Fitting a nanobody to the strands and loops of endodeoxyribonuclease RUS

Leucine and proline side chains sit beside serine hydroxyls, lysines and a glutamate at this site on the target, endodeoxyribonuclease RUS. That mixture poses a chemical problem. Covering nonpolar groups is generally favorable, but covering their polar neighbors strips away water, a cost that new interactions must repay.

The target sequence is: MAVLIEKPCKSVLLPYPNKDLNPNKRLNPHVKAKVFKAAKNEAYTLAEKAGLKGIQQRKLRLLFSPPDRRRRDLDNMHASMKAALDGIALAIGCDDSEFCPIIIDRAPPVKGGSVLVEFYE

The binder is a 120-residue nanobody that starts as: QVQLQESGGGLVQPGGSLRLSCAASGFDSRYSFMYWVRQAPEKGLEWVSTIDGNGAYTYYKDSVKGRFTVSRDNAKNTLYLQMNSLKPEDAAQYYCATGYSKFDVDPEYRGQGTQVTVSS

In silico complex, binder last:
């Protein structure tokens, strides 16, 4: 059953990236690999539930709502999303290198944080 | 396992107000969206509003912007739609729904609805 929507776009809502995925964190490689795999699998599952399989859009907007008001470097925020983007690419059936452009944007903090990933023509 | 129950509909005059509620359970609300959709007699479902699990992202159909406000109370697991300045074209059966994309409303995860009637 179709619902009439004025400006539809595909999207998926993700948890804010685990702090251990920040490229500045010094972790045991096996611990980091475990955190990475968990984030990738979670993003894959959410992307499948969001109906992203087979979409053709490759332009992304990452809208970050951090869990608090602390300052965060955009480069590190984006780098922390590598696992999630890999998971999303897997769900779509593409490679994450196909995502271009990637727009990084900020929204106000919310409890627990989140990242909204939107796909554009 | 998803359970949604709408309430708060009724009969109002043009220019009046109503507050709809949706009691929700059976899903992880943090990484999902909830929607208000509506259906007038012999018409299809029409998207009205979207809110995410934390209330960080709210969206409205253009014709209701400034008149309707979507909100949620996660402690009560309840979704609200405050409808002000109601017009005859707002009359419809209103449903809440849940999903995993901003606009990807799945009709299987909606309640039974609540009727809004606007007449003089």
């Amino acid at each position: 059953m179709a619902v009439l929507i004025e400006k539809p776009c595909k999207s998926v809502l993700l948890p804010y990236p685990n702090k251990d995925l920040n490229p500045n964190k010094r972790l045991n490689p096996h611990v980091k690999a475990k955190v990475f795999k968990a984030a990738k699998n979670e993003a894959y599952t959410l992307a499948e539930k969001a109906g992203l399989k087979g979409i053709q859009q490759r332009k992304l907007r990452l809208l970050f709502s951090p869990p608090d008001r602390r300052r965060r470097d955009l480069d590190n925020m984006h780098a922390s999303m590598k696992a999630a983007l890999d998971g999303i690419a897997l769900a779509i059936g593409c490679d994450d290198s196909e995502f271009c452009p990637i727009i990084i944007d900020r929204a106000p903090p919310v409890k627990g944080g989140s990242v909204l990933v939107e796909f554009y023509e | 396992q998803v359970q949604l129950q709408e309430s708060g509909g009724g009969l109002v005059q043009p220019g009046g107000s109503l507050r709809l509620s949706c009691a929700a359970s059976g899903f992880d609300s943090r990484y999902s969206f909830m929607y208000w959709v509506r259906q007038a007699p012999e018409k299809g479902l029409e998207w009205v509003s979207t809110i995410d699990g934390n209330g960080a992202y709210t969206y409205y159909k253009d014709s209701v912007k400034g008149r309707f406000t979507v909100s949620r109370d996660n402690a009560k697991n309840t979704l609200y739609l405050q409808m002000n300045s109601l017009k005859p074209e707002d009359a419809a059966q209103y449903y809440c729904a849940t999903g995993y994309s901003k606009f990807d409303v799945d009709p299987e995860y909606r309640g039974q609805g609540t009727q809004v009637t606007v007449s003089s």

Residues are numbered sequentially along each chain, not by an antibody scheme, and CDR1, CDR2 and CDR3 are the binder's variable loops. Every structure here, and every verdict on whether an edit strengthens, weakens or maintains binding, is computed rather than measured. Each trial edits the baseline, the best design so far.

Problem: What does A56->I, a larger, branched side chain in CDR2, do to the starting design?

Solution: It ranks about the same, so the baseline stays. Isoleucine meets the target's V110 just as alanine does, while the binder's N54 and Y57 lose hydrogen bonds to the target backbone.

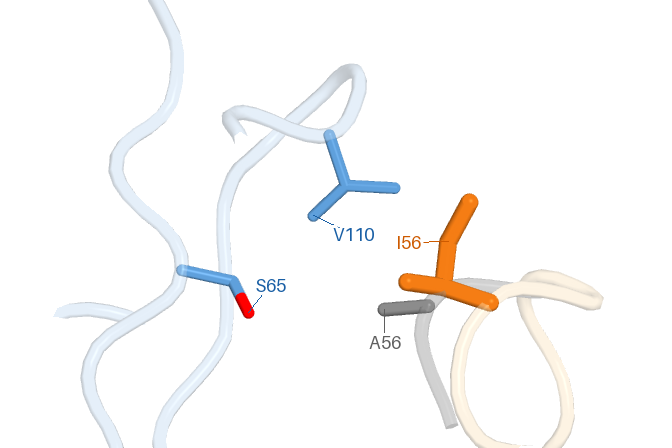
A56->I near target S65 and V110, with the old side chain gray, the new one orange and target residues blue. Each close-up shows one of several predicted models, with close polar atoms joined by dashes; the discussion ignores those that don't recur across predictions.

Problem: What follows from Y57->F, which removes a hydroxyl in CDR2?

Solution: Predicted affinity rises, and the edit joins the baseline. Tyrosine lies against the target's L13, L63 and L116, with hydrogen bonds to S65, S114 and the L63 backbone. Phenylalanine gives up those bonds, keeps the leucines and adds A107. Elsewhere, binder F103 gains target K7, and binder N54 loses a hydrogen bond. The hydroxyl's bonds may not repay its burial among leucines.

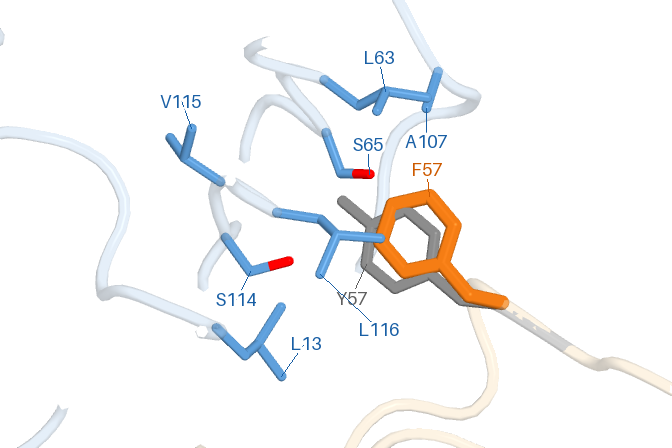
Y57->F among target L13, L63, S65, A107, S114 and L116.

Problem: How does P107->L in CDR3 fare?

Solution: It scores far below the baseline. Proline rests against the target's M1, whereas the leucine variant cannot be placed reliably. Proline's rigid ring may help shape the loop.

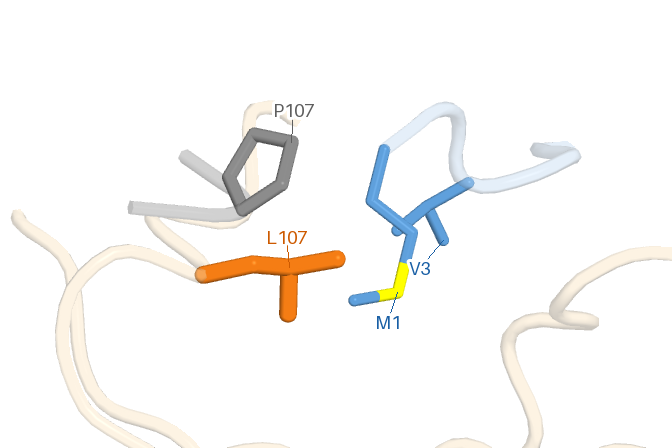
P107->L beside target M1 and V3.

Problem: What happens when Y31->E swaps a CDR1 ring for an acid?

Solution: Predicted affinity falls sharply. Tyrosine covers the target's L14, P15 and L46, and no convincing complex emerges with glutamate. A charge probably suits this nonpolar patch poorly.

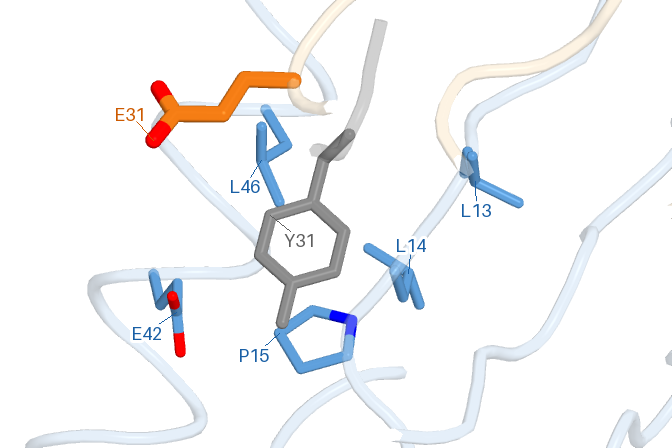
Y31->E laid onto the earlier pose, near target L14, P15 and L46.

Problem: What is the effect of F57->G, which removes this CDR2 side chain?

Solution: The variant ranks far worse, and its position on the target is uncertain. Glycine has nothing to replace the ring's contacts with target L13, L63, A107 and L116, and may also loosen the loop.

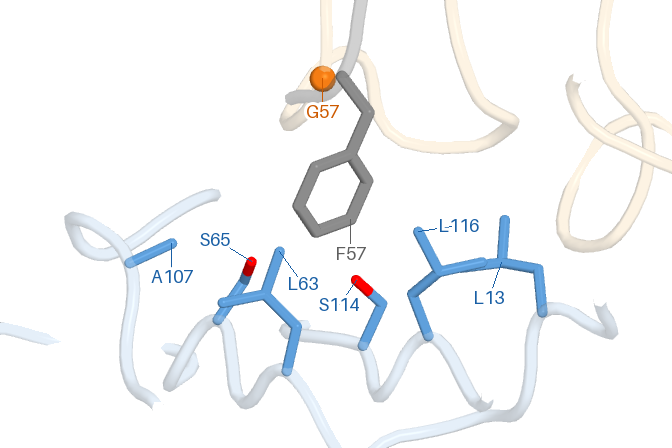
F57->G with target L13, L63, A107 and L116.

Problem: How does an acid in CDR3, P107->E, compare?

Solution: It is far inferior by the score. Proline's contact with target M1 gives way to an unresolved binding mode. Since nonpolar and charged replacements both fare badly, losing proline itself is the likely cause.

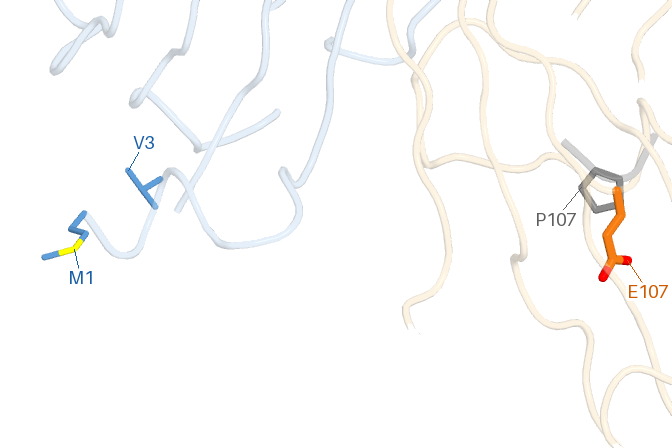
P107->E beside target M1 and V3.

Problem: What comes of F33->L, a smaller hydrophobic side chain in CDR1?

Solution: The edit is predicted to be very harmful. Phenylalanine leans on the target's L13, while leucine yields no dependable arrangement. Being hydrophobic is apparently not enough here.

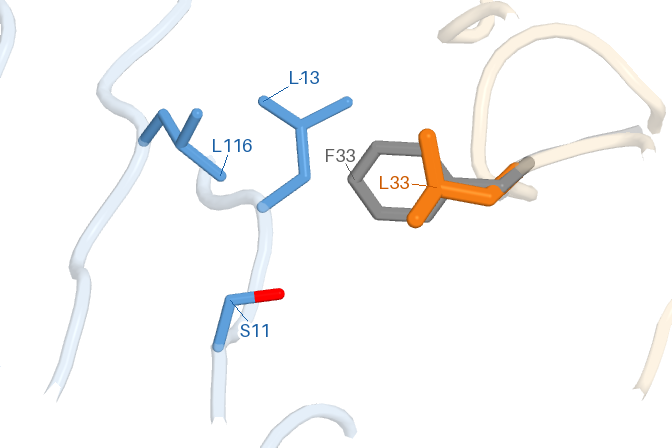
F33->L laid onto the earlier pose, near target S11, L13 and L116.

Problem: What if G53->L adds a side chain to CDR2?

Solution: It scores far below the baseline. Glycine only grazes target L13, and the variant has no settled placement. Leucine may crowd the loop or disfavor a backbone shape that glycine allows.

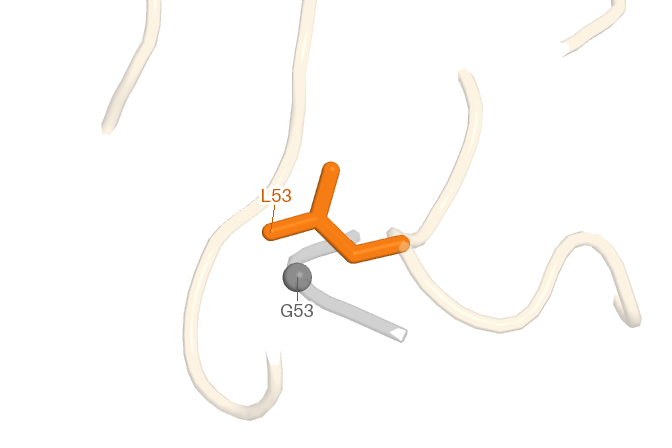
A close-up of G53->L in the binder.

Problem: Where does Y59->L, replacing a CDR2 ring, rank?

Solution: It ranks far worse, with no trustworthy model of the complex. Tyrosine only brushes the target's L116 and E118 in this baseline, so its contacts do not explain so large a loss.

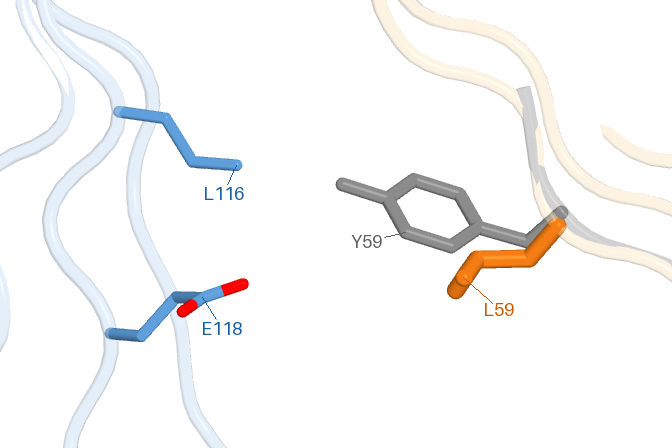
Y59->L laid onto the earlier pose, near target L116 and E118.

Problem: How does F57->D, a short acidic side chain in CDR2, change the picture?

Solution: It scores far below the baseline. Phenylalanine sits among the target's L13, L63, A107 and L116, while the aspartate variant has no reliable place on the target. Aspartate probably covers too little of this nonpolar patch, and its charge would be costly to bury there.

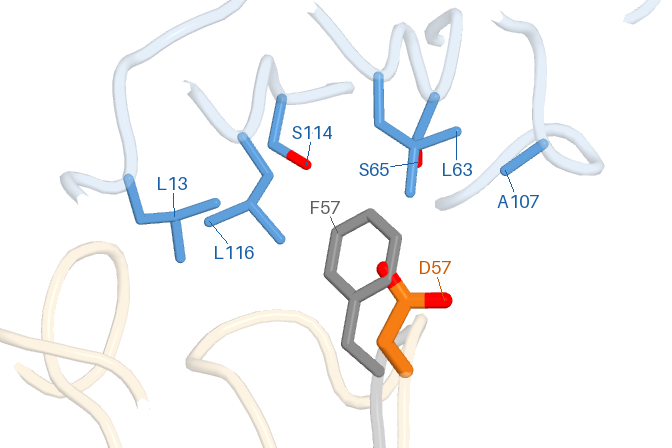
F57->D among target L13, L63, A107 and L116.

Problem: What does trading an acid for a ring, D104->F, do in CDR3?

Solution: Predicted affinity falls steeply. Aspartate sits at the fringe of target A50 and G51, and the variant finds no clear fit. These faint contacts leave the cause open.

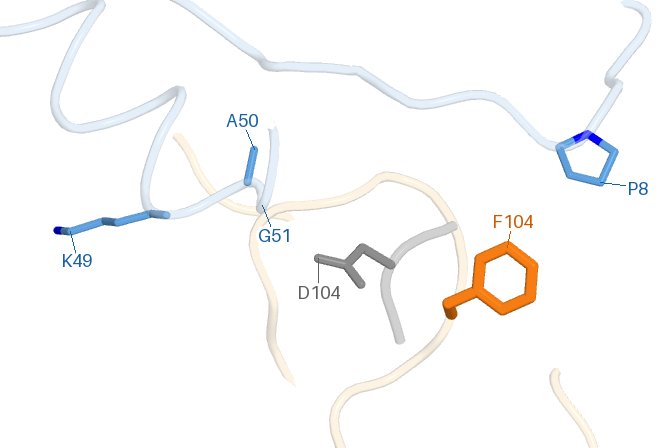
D104->F near target P8, K49, A50 and G51.

Problem: How does A56->I fare now that its CDR2 neighbor is F57?

Solution: It scores above the baseline and is carried forward. Alanine reaches only the target's V110, while isoleucine now reaches P108 too. The same edit is neutral beside Y57, which suggests that the neighbor affects how isoleucine sits against this nonpolar loop.

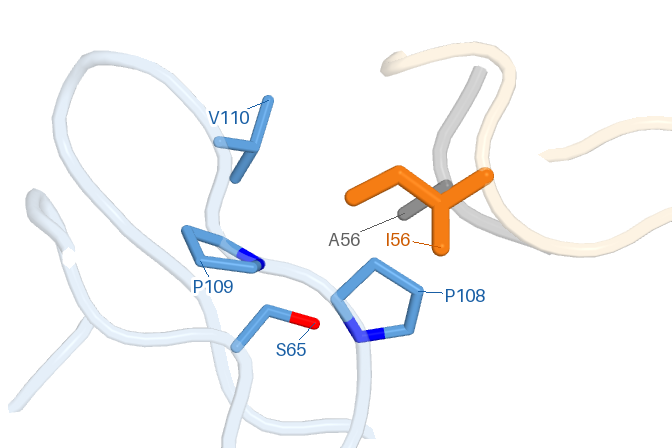
A56->I beside target P108, P109 and V110.

Problem: What does a charge reversal in CDR1, R30->E, bring?

Solution: The design ranks worse. Arginine skims the target's L13, K111, G112 and G113, whereas glutamate holds no lasting contact, despite the nearby lysine. Arginine's longer reach may matter.

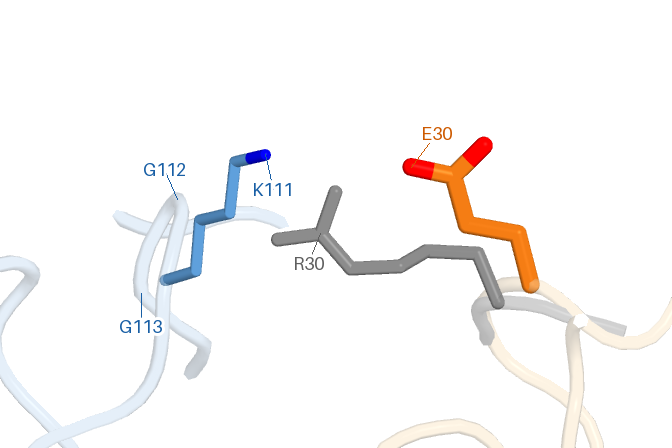
R30->E near target K111, G112 and G113.

Problem: What happens with F57->M, a flexible chain in place of the CDR2 ring?

Solution: It is far inferior by the score. In this baseline phenylalanine presses against target A107 and L116, and methionine leaves the binding mode in doubt. A rigid ring may steady the interface better.

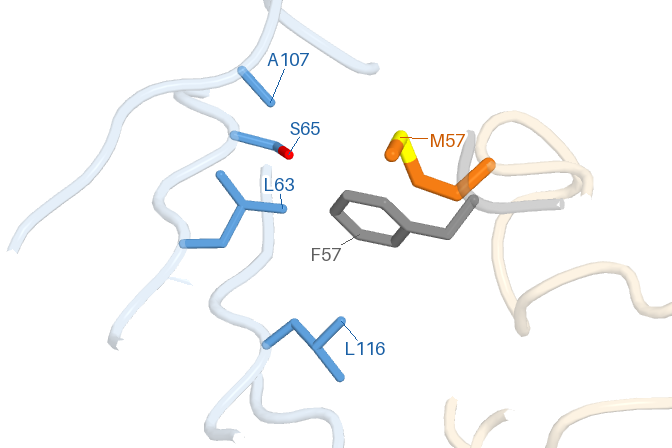
F57->M among target L63, S65, A107 and L116.

Problem: How does the design respond to S101->K, a long, positive side chain in CDR3?

Solution: Predicted affinity falls. Both residues touch target A50, but lysine loses serine's hydrogen bonds to the side chain and backbone of target S11, where a small hydroxyl probably fits better. Binder Y100 gains target L46, while binder Y31 loses target L13 and framework residue L45 loses target V3 and L4.

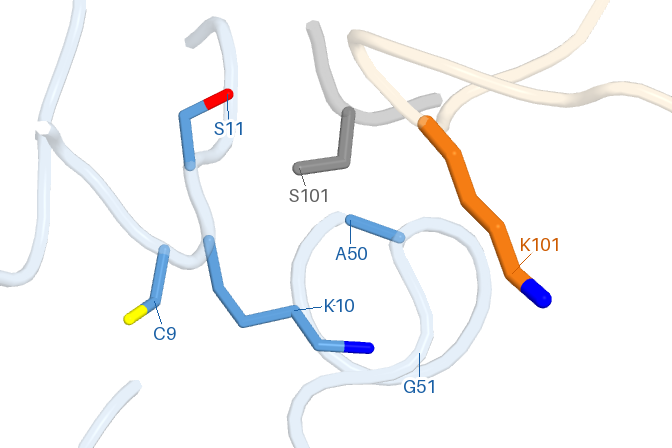
S101->K near target S11 and A50.

Problem: What results when K102->A trims a CDR3 lysine to a methyl group?

Solution: The design scores far above the baseline and replaces it. Lysine contacts the target's C9, S11 and E118, with a salt bridge to E118 and a hydrogen bond from its own backbone to S11. Alanine scarcely reaches S11.

Elsewhere, binder F33 gains target L116, binder F57 regains target L13, and binder W47 meets target K7, while the framework's links to target V3 and L4 disappear. Removing the long side chain plausibly lets the aromatic residues settle more snugly, outweighing the salt bridge.

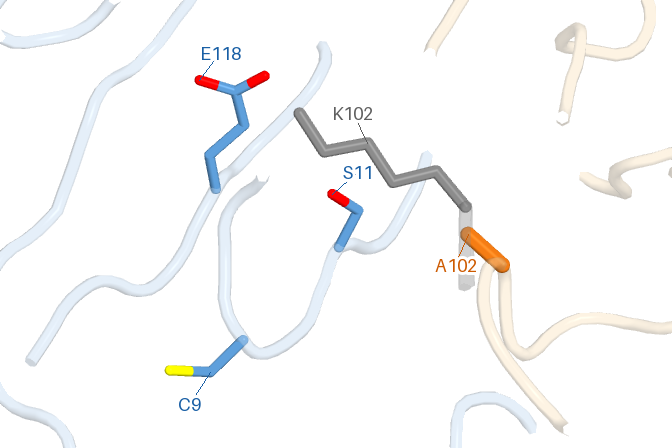
K102->A beside target C9, S11 and E118.

Problem: What does F57->M in CDR2 do with A102 in place?

Solution: It is predicted to be harmful, and F57 stays. Methionine keeps target L63 and L116 but misses L13 and A107. Binder F33 and N54 pick up contacts, yet binder Y31 and D52 lose target L13, and Y31 also loses target L46. The broad ring seems to cover this patch better.

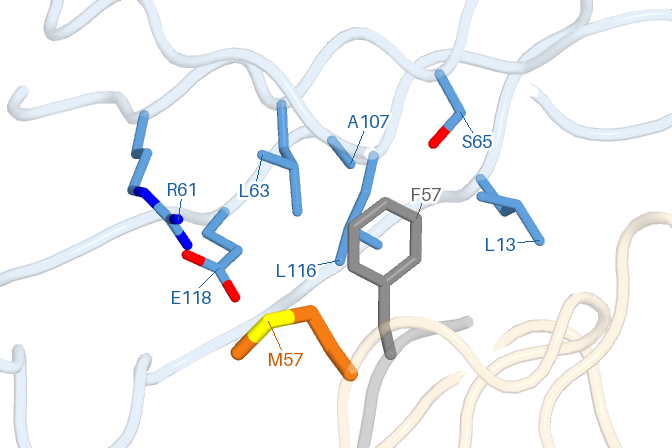
F57->M among target L13, L63, A107 and L116.

Problem: What follows when F33->Y adds a hydroxyl in CDR1?

Solution: The variant ranks far worse. Phenylalanine nestles against target S11, L13 and L116, and tyrosine trades that for a hydrogen bond to S11. Binder Y59 loses its own bond to S11 and its packing against target E118, and binder F57 loses target L13. The hydroxyl may compete for S11 and displace neighboring rings.

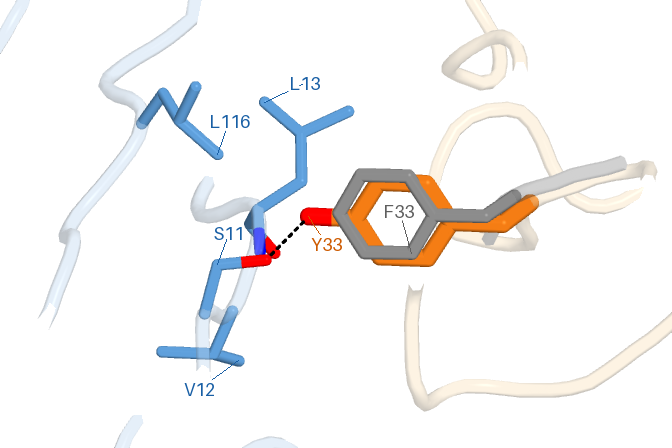
F33->Y with target S11, V12, L13 and L116.

The best design overall carries A56->I/Y57->F/K102->A. It ranks far better than the start, and its interface is predicted with confidence.

Its sequence is: QVQLQESGGGLVQPGGSLRLSCAASGFDSRYSFMYWVRQAPEKGLEWVSTIDGNGIFTYYKDSVKGRFTVSRDNAKNTLYLQMNSLKPEDAAQYYCATGYSAFDVDPEYRGQGTQVTVSS

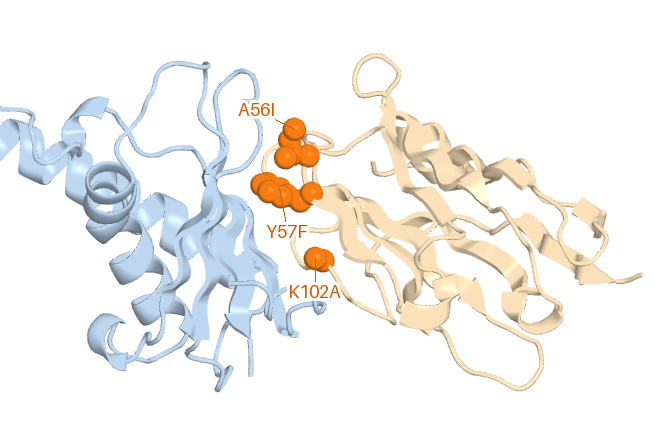
The whole final complex, with the target pale blue, the binder pale orange and the side chains that differ from the start as orange spheres.

The predictions favor a binder that surrounds the target's L13 with aromatic rings. Binder Y31 extends to target L14, P15 and L46, binder F33 to target S11 and L116, and binder F57 to target L63, A107 and L116. Phenylalanine is preferred over tyrosine at both 33 and 57, and with F57 present, isoleucine at 56 suits target P108 and V110. Binder Y59 supplies hydrogen bonds to target S11 and E118. In CDR3, small side chains do better than lysine, with serine at 101 and alanine at 102, flanked by the contacting but untested rings of Y100 and F103.

The predictions argue against replacing the binder's rings at 31, 33, 57 or 59 with the smaller, flexible or charged side chains tried, and for keeping its R30, G53, D104 and P107 despite their modest contacts. At this site they tend to favor close nonpolar packing, even at the cost of a hydrogen bond or salt bridge.